Editing a minibinder against a bacterial universal stress protein

The starting design is a 93-residue minibinder that rests its second and third helices against a bacterial universal stress protein.

Target sequence: MFNKIMVATDLSERSMQALRFAVDLALKYDAEIMLLHVISDFMSKEEMVMLRVSVHNFEDIQKQLAISAKEIMETELQRIGASGIKHKLVLREGNPFKEIIHTSEELGADLLVITTNGRTGINEKLMGSTAEHIVRHCKVPMLIVRTDS

Starting design: DLKKLLKLIKKLAKAVRKDEKIKKLLLVLFFVVQDIKNGKIPDKKDVAVIFKYFLSKFDSLKKDKKISPEVKAMISKVSKEIKKQEKKLKKSQ

This is the structural model for those sequences.
């Protein structure tokens, strides 16, 4: 049923809990895990120019952010015993919910796994604004993992 | 010199590796301070603008409830060192 399972993470411990569920499914379906992180664009290119960030340093900064995020994602896969599963580490930059929706469609994910930012058993606040927006607008089938017991 | 500042930035960057916003801020600061140390930003007015920008950002981070007291203490150490370098810059004018 599933061949390409995308897991969206902000690299927090909470968001990484969903990875275990995706790994279990990937093993059962012999599927590929696509572990997606969206790097926030909170510092503009104009701000970097004002701070005298050279073109070379800008490239180095982007490479270091990518390396750091990939290392965190690889470490988490290893910690849960899943480094040997077919997987792809995917990095995007921009608005998290827009990039998650776009990338899931672009890369042909047949399941999107996300976590909530809400508290356990909480009514209307089960989901953070990013997760809620993804649920409303993404057309990829979803598994929503609650991060509390 | 700027060697202590670079060391403090690096230590803080390791402590916050999972916070993308703080990580990006610290990487920019690290590379810019390295360029200042290597004489690649010779205009002292530009250096002063850079330091004031980061001090303002760090003041905002100290108020952020999501940041642990340990990380806030490290931010304070970086801020103190930046202020020390600002003072040295003003004296050399």
């Amino acid at each position: 049923m599933f061949n390409k399972i995308m897991v969206a993470t902000d690299l927090s411990e909470r968001s990484m809990q969903a990875l275990r569920f995706a790994v279990d499914l990937a093993l059962k379906y012999d599927a590929e895990i696509m572990l997606l992180h969206v790097i926030s664009d909170f510092m503009s290119k104009e701000e970097m120019v004002m701070l005298r960030v050279s073109v070379h340093n800008f490239e180095d900064i982007q490479k270091q952010l990518a390396i750091s995020a990939k290392e965190i994602m690889e470490t988490e896969l290893q910690r849960i015993g899943a480094s040997g599963i077919k997987h792809k580490l995917v990095l995007r930059e921009g608005n998290p919910f827009k990039e998650i929706i776009h990338t899931s469609e672009e890369l042909g994910a047949d399941l999107l796994v996300i976590t909530t930012n809400g508290r356990t058993g909480i009514n209307e606040k089960l989901m953070g604004s990013t997760a809620e927006h993804i649920v409303r607008h993404c057309k990829v089938p979803m598994l929503i993992v609650r991060t509390d017991s | 010199d700027l060697k202590k500042l670079l060391k403090l930035i690096k230590k803080l960057a390791k402590a916050v590796r999972k916070d993308e916003k703080i990580k990006k801020l610290l990487l920019v600061l690290f590379f810019v301070v390295q360029d200042i140390k290597n004489g690649k930003i010779p205009d002292k007015k530009d250096v002063a603008v850079i330091f004031k920008y980061f001090l303002s950002k760090f003041d905002s981070l100290k108020k952020d409830k999501k940041i642990s007291p340990e990380v806030k203490a490290m931010i304070s150490k970086v801020s103190k060192e930046i202020k020390k370098q600002e003072k040295k810059l003003k004296k050399s004018q």

The binder's second helix lays Lys24, Leu27, Val28 and Phe31 across a largely hydrophobic patch that includes target Phe42, Met43, Ile61 and Leu65. Its third helix meets target Glu47, Met50, Leu51 and Arg52. All structures and effects on binding here are computed, with nothing measured.

Each step starts from the best design so far, and edited residues always belong to the binder.

Step 1. Is binding expected to be weaker or stronger with glycine in place of Asp46?

Prediction: About the same, so Asp46 stays. This third-helix aspartate lies against target Arg52 and forms a salt bridge with it. Glycine only grazes the arginine, but binder Asp43 takes up the bridge, which may compensate.

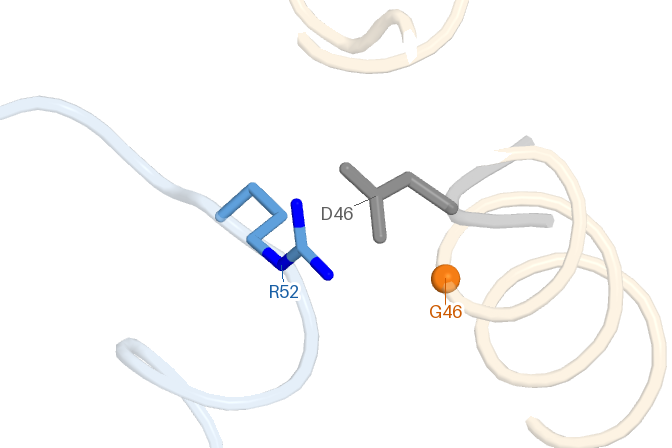
Glycine in place of Asp46 beside target Arg52, with the old residue gray, the new orange and the target blue. Dashes in these pictures mark polar contacts in a single prediction; the text follows the consensus of the predictions, so the two can differ.

Step 2. Do phenylalanine in place of Tyr53 and valine in place of Lys57 compromise modelled recognition?

Prediction: Yes, severely, and both are dropped. On the third helix, Tyr53 touches target Met43, Met50 and Leu51 and hydrogen-bonds to Glu47, while binder Lys57 has no steady partner. The variant cannot be placed reliably. Losing the tyrosine hydroxyl may matter, but neither edit is tested alone.

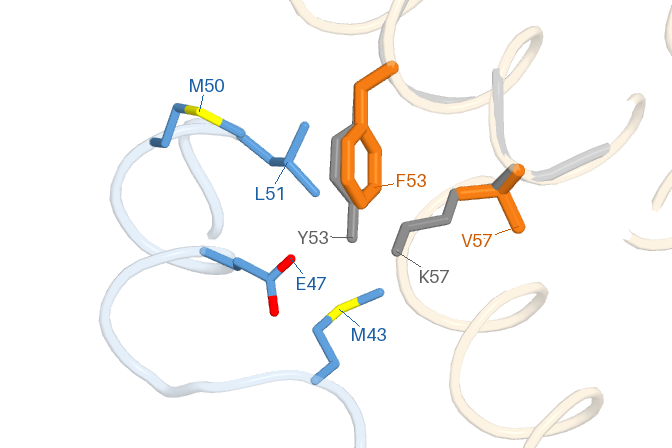
Phenylalanine in place of Tyr53 and valine in place of Lys57, overlaid on the earlier pose near target Glu47 and Leu51.

Step 3. Is alanine in place of Val28 predicted to outperform the best design so far?

Prediction: No, it falls far short, and Val28 stays. Valine nestles against target Met43 and Ile61, whereas alanine yields no dependable pose. The smaller side chain probably leaves a hydrophobic gap.

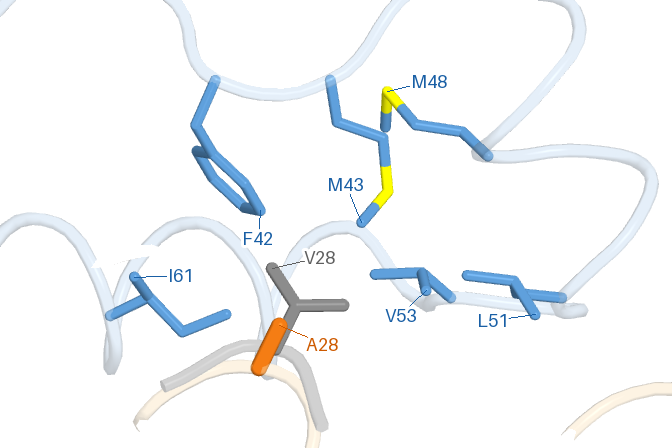
Alanine in place of Val28, near target Met43 and Ile61.

Step 4. Going by expected binding, would I regret ordering glutamate in place of Asp46?

Prediction: Probably; binding worsens, so the edit is dropped. The longer acid keeps the salt bridge to target Arg52 but loses the packing. Glycine gives up both without penalty, so these contacts alone do not explain the decline.

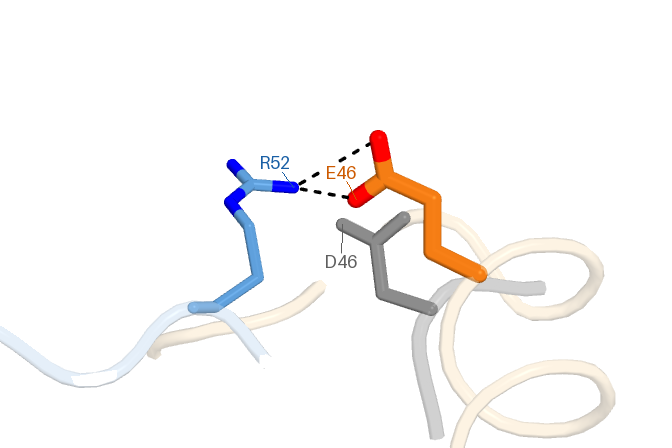
Glutamate in place of Asp46, beside target Arg52.

Step 5. Is modelled binding enhanced by valine in place of Lys24 and tryptophan in place of Phe31?

Prediction: No, it is essentially unaltered, and neither is kept. Position 24 retains target Phe42 and trades Leu65 for Ile61. The larger ring at 31 retains target Asn57 and Ile61 but leaves Asp60. Elsewhere, binder Glu20 and Val28 gain packing while Leu27 and Asp35 lose contacts, so the effects may cancel.

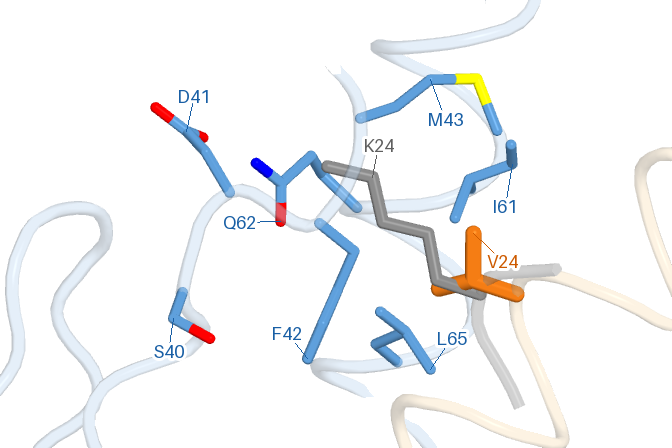
Valine in place of Lys24, near target Phe42, Ile61 and Leu65.

Step 6. With glutamine in place of Glu20 and tyrosine in place of Phe31, is predicted binding looser or tighter?

Prediction: Tighter, and both edits carry forward. Position 20 exchanges a hydrogen bond to target His37 for one to Ser68, and meets Leu11. Tyrosine preserves the ring's contacts with target Asn57, Asp60 and Ile61 and adds a hydrogen bond to Gln64, plausibly suiting this partly polar surface. Binder Lys23 also reaches target Ser68. Either edit could be responsible.

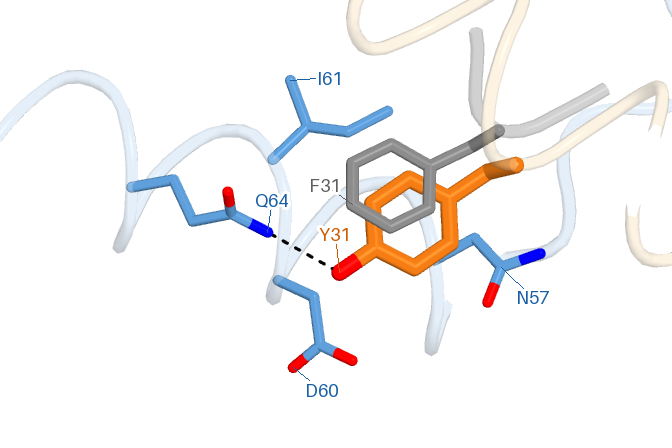
Tyrosine in place of Phe31, among target Asn57, Asp60, Ile61 and Gln64.

Step 7. Does computed recognition suffer with arginine in place of Val32 and methionine in place of Ile41?

Prediction: Yes, so both are discarded. Second-helix Val32 only brushes target Leu51 and Val53, and its replacement hydrogen-bonds to the backbone of target Arg52. In the following loop, methionine loses the contact Ile41 makes with that same residue. The loss may outweigh the gain.

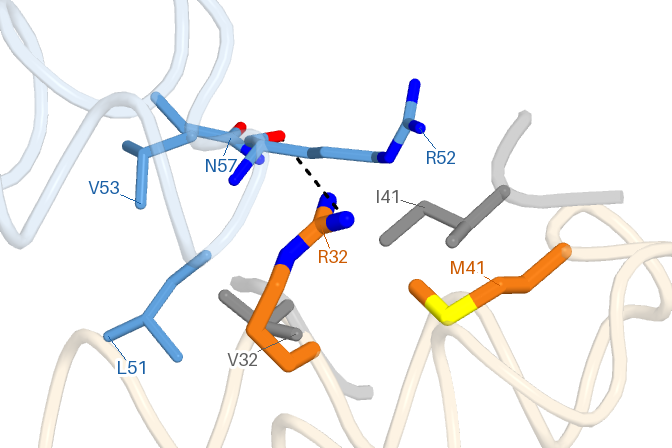
Arginine in place of Val32 and methionine in place of Ile41, near target Leu51, Arg52 and Val53.

Step 8. Should we expect serine in place of Tyr31 to beat the best design so far?

Prediction: No, it underperforms, and Tyr31 stays. Serine hydrogen-bonds to target Asn57 but gives up the ring's packing and the bond to target Gln64. A hydroxyl alone appears to be a poor substitute for a broad aromatic surface.

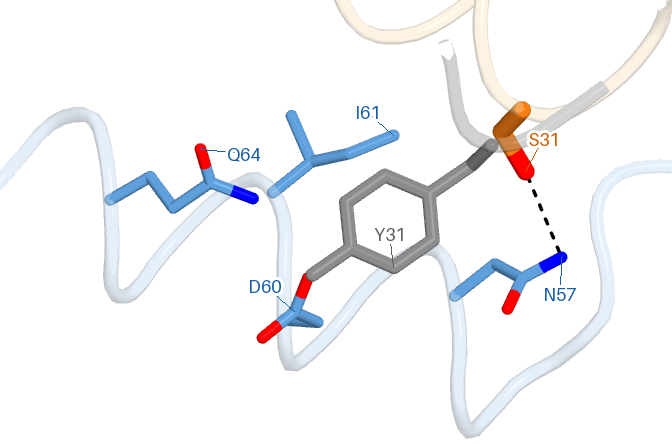
Serine in place of Tyr31, near target Asn57, Ile61 and Gln64.

Step 9. Would glutamine in place of both Ile41 and Phe54 be an order to regret, judging by modelled binding?

Prediction: Probably; binding gets much worse, and neither is kept. Ile41 leans on target Arg52, and third-helix Phe54 on target Leu51. With both made polar, no trustworthy pose emerges. Lost hydrophobic packing is a likely cause, though each edit's share is unknown.

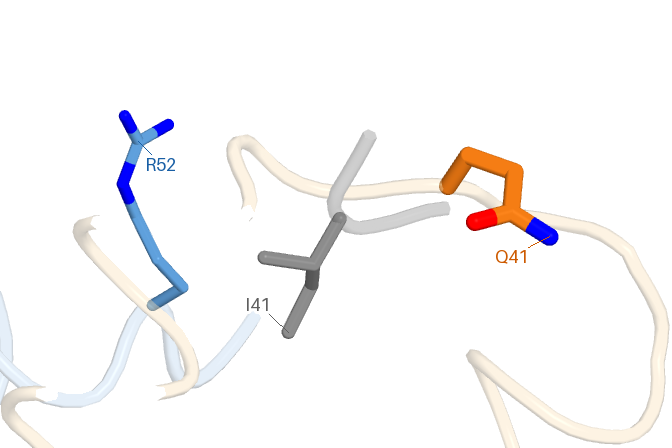
Glutamine in place of Ile41, overlaid on the earlier pose beside target Arg52.

Step 10. Does histidine in place of Phe54 enhance predicted binding?

Prediction: No, it is much the same, so Phe54 stays. Histidine still lies against target Leu51, suggesting that a more polar flat ring can do the same job.

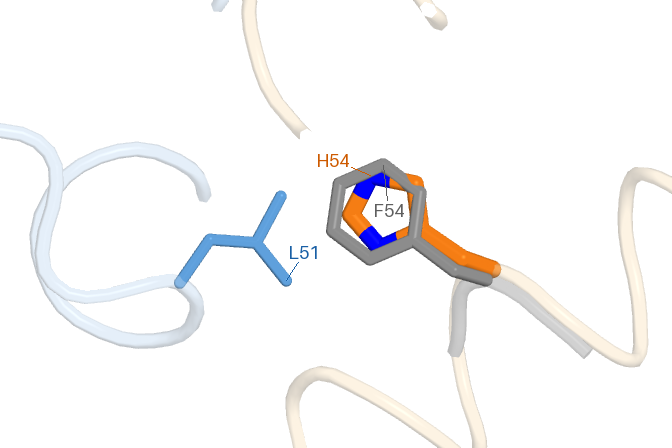
Histidine in place of Phe54, beside target Leu51.

Step 11. Does glycine in place of Asp1 lower or raise computed affinity?

Prediction: Neither, and the edit is left behind. At this tip of the binder, neither residue has lasting contact with the target.

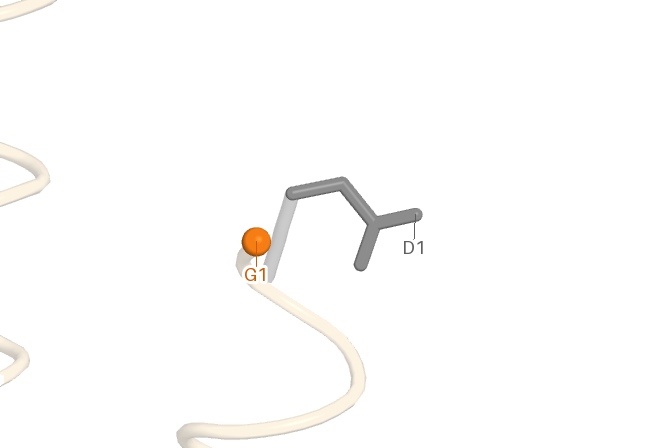
Glycine in place of Asp1, with the old binder overlaid on the new pose and no target residue nearby.

Step 12. Do phenylalanine in place of Val28 and asparagine in place of Lys57 impair predicted recognition?

Prediction: Yes, greatly, and both are dropped. Val28 rests on target Met43, and binder Lys57 skims target Glu47. The variant finds no convincing placement. Together with step 3, this suggests a space sized for valine, although the edit at 57 may contribute.

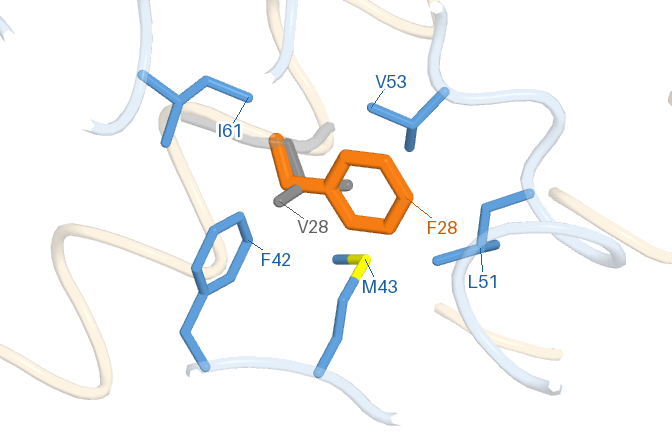
Phenylalanine in place of Val28, overlaid on the earlier pose near target Phe42, Met43 and Ile61.

Step 13. Are arginine in place of Lys18 and methionine in place of Lys23 expected to outdo the best design so far?

Prediction: Yes, and both carry forward. Loop residue Lys18 forms a salt bridge with target Glu13. Arginine instead bridges to target Glu76, lies along Glu13 and Ile72, and hydrogen-bonds to the Leu11 backbone. On the second helix, methionine keeps target Leu65 but loses Ser68, as does binder Gln20 its bond to that serine. Arginine's broad charged group and methionine's hydrophobicity could each help.

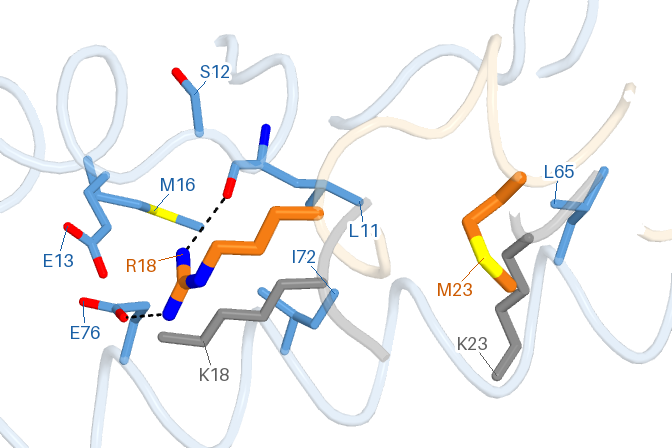
Arginine in place of Lys18 and methionine in place of Lys23, near target Leu11, Glu13, Leu65 and Glu76.

Step 14. On predicted binding, would I regret choosing alanine in place of Lys24?

Prediction: No, binding improves, and alanine is kept. It loses lysine's hydrogen bond to the backbone of target Ser40 but still touches Phe42 and Leu65. Binder Gln20 now engages target Leu65, and binder Met23 reaches target Ser68. Removing a long, charged side chain may let the helix settle against this hydrophobic patch.

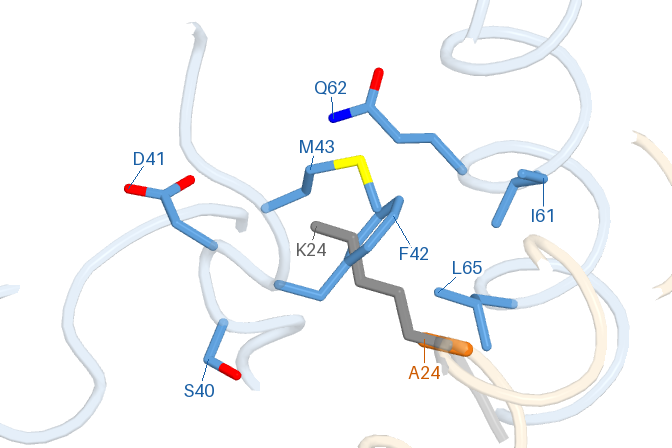
Alanine in place of Lys24, near target Ser40, Phe42 and Leu65.

Step 15. Is computed binding strengthened by glutamate in place of Leu8?

Prediction: No, it is essentially unchanged, so Leu8 stays. This first-helix position has no steady target partner before or after.

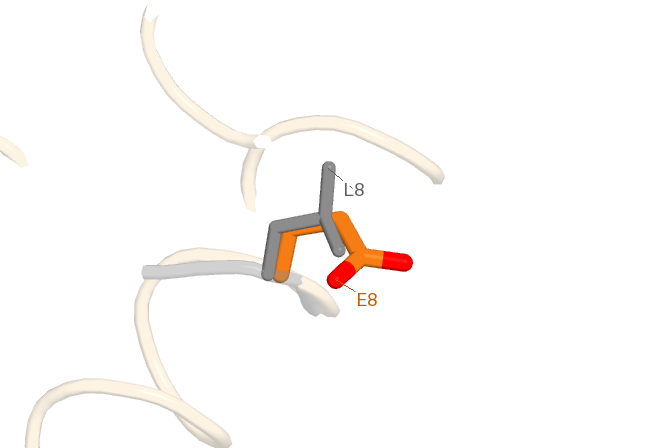
Glutamate in place of Leu8, with no target residue nearby.

Step 16. Does serine in place of Lys66 loosen or tighten modelled binding?

Prediction: It stays about level, and Lys66 remains. Lysine in this loop makes no steady contact, whereas serine hydrogen-bonds to target Arg119, which also gains a salt bridge from binder Asp64. Such peripheral polar contacts may gain little over contact with water.

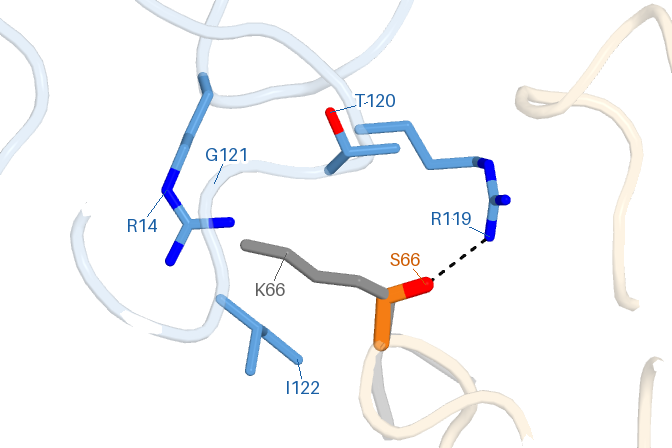
Serine in place of Lys66, near target Arg119 and Thr120.

Step 17. Is expected recognition compromised by glutamine in place of Asp46 and asparagine in place of Lys66?

Prediction: No, it is about the same, and neither is adopted. Glutamine replaces the salt bridge to target Arg52 with packing and a hydrogen bond, and also bonds to the Met50 backbone. Asparagine scarcely reaches target Thr120. The charge at 46 again seems dispensable.

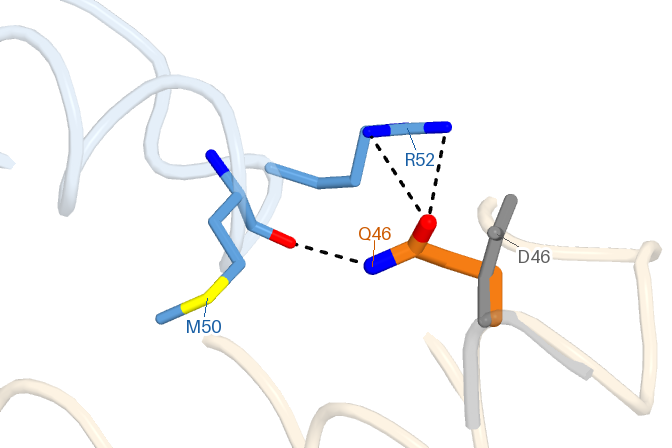
Glutamine in place of Asp46, beside target Met50 and Arg52.

Step 18. Is leucine in place of Phe54 predicted to surpass the best design so far?

Prediction: No, it does far worse, and Phe54 stays. Leucine loses hold of target Leu51, and although some contacts form elsewhere, distant binder residues Arg17 and Met23 lose theirs. Since histidine is tolerated, ring shape seems to matter more here than hydrophobicity.

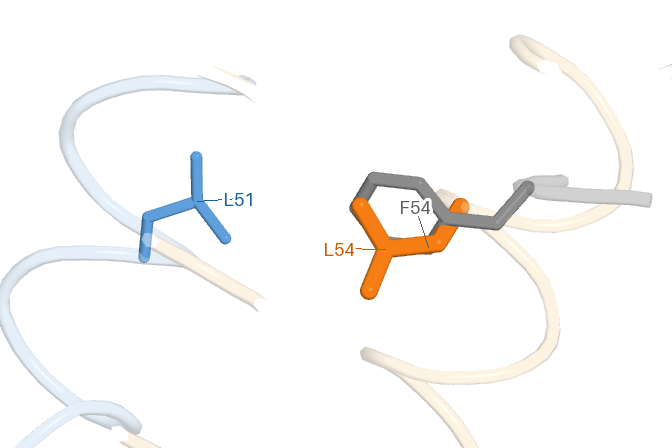
Leucine in place of Phe54, beside target Leu51.

The best design overall comes from step 14 and carries Arg18, Gln20, Met23, Ala24 and Tyr31. It is predicted to bind far better than the start, with a confidently modelled interface.

Final design: DLKKLLKLIKKLAKAVRRDQKIMALLLVLFYVVQDIKNGKIPDKKDVAVIFKYFLSKFDSLKKDKKISPEVKAMISKVSKEIKKQEKKLKKSQ

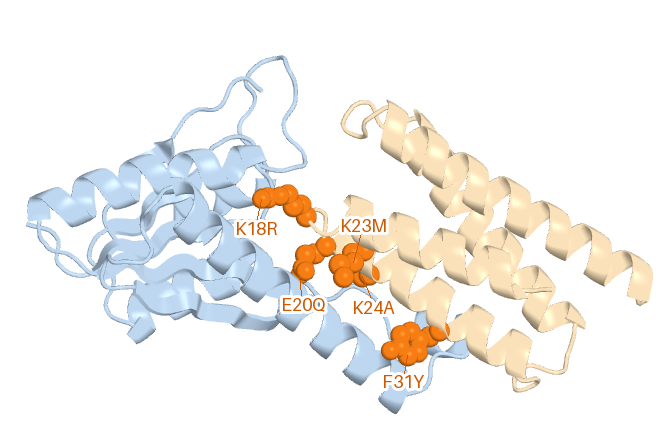
The final complex, with the target pale blue, the binder pale orange and side chains changed from the start as orange spheres.

The predictions favor a second helix that covers target Phe42, Met43, Ile61 and Leu65 with nonpolar side chains: Met23, a small Ala24, Leu27 and a mid-sized Val28. Around these they favor an aromatic ring that can hydrogen-bond at 31, glutamine at 20, and arginine at 18 reaching target Glu76, though these gains come from paired edits. Target Glu47 through Arg52 is best served by retaining binder Ile41, Ile50, Tyr53 and a flat ring at 54.

They argue against shrinking 28 or 31, against leucine at 54 or glutamate at 46, and, less certainly, against bulk at 28. Extra polar contacts around position 66 bring no predicted benefit.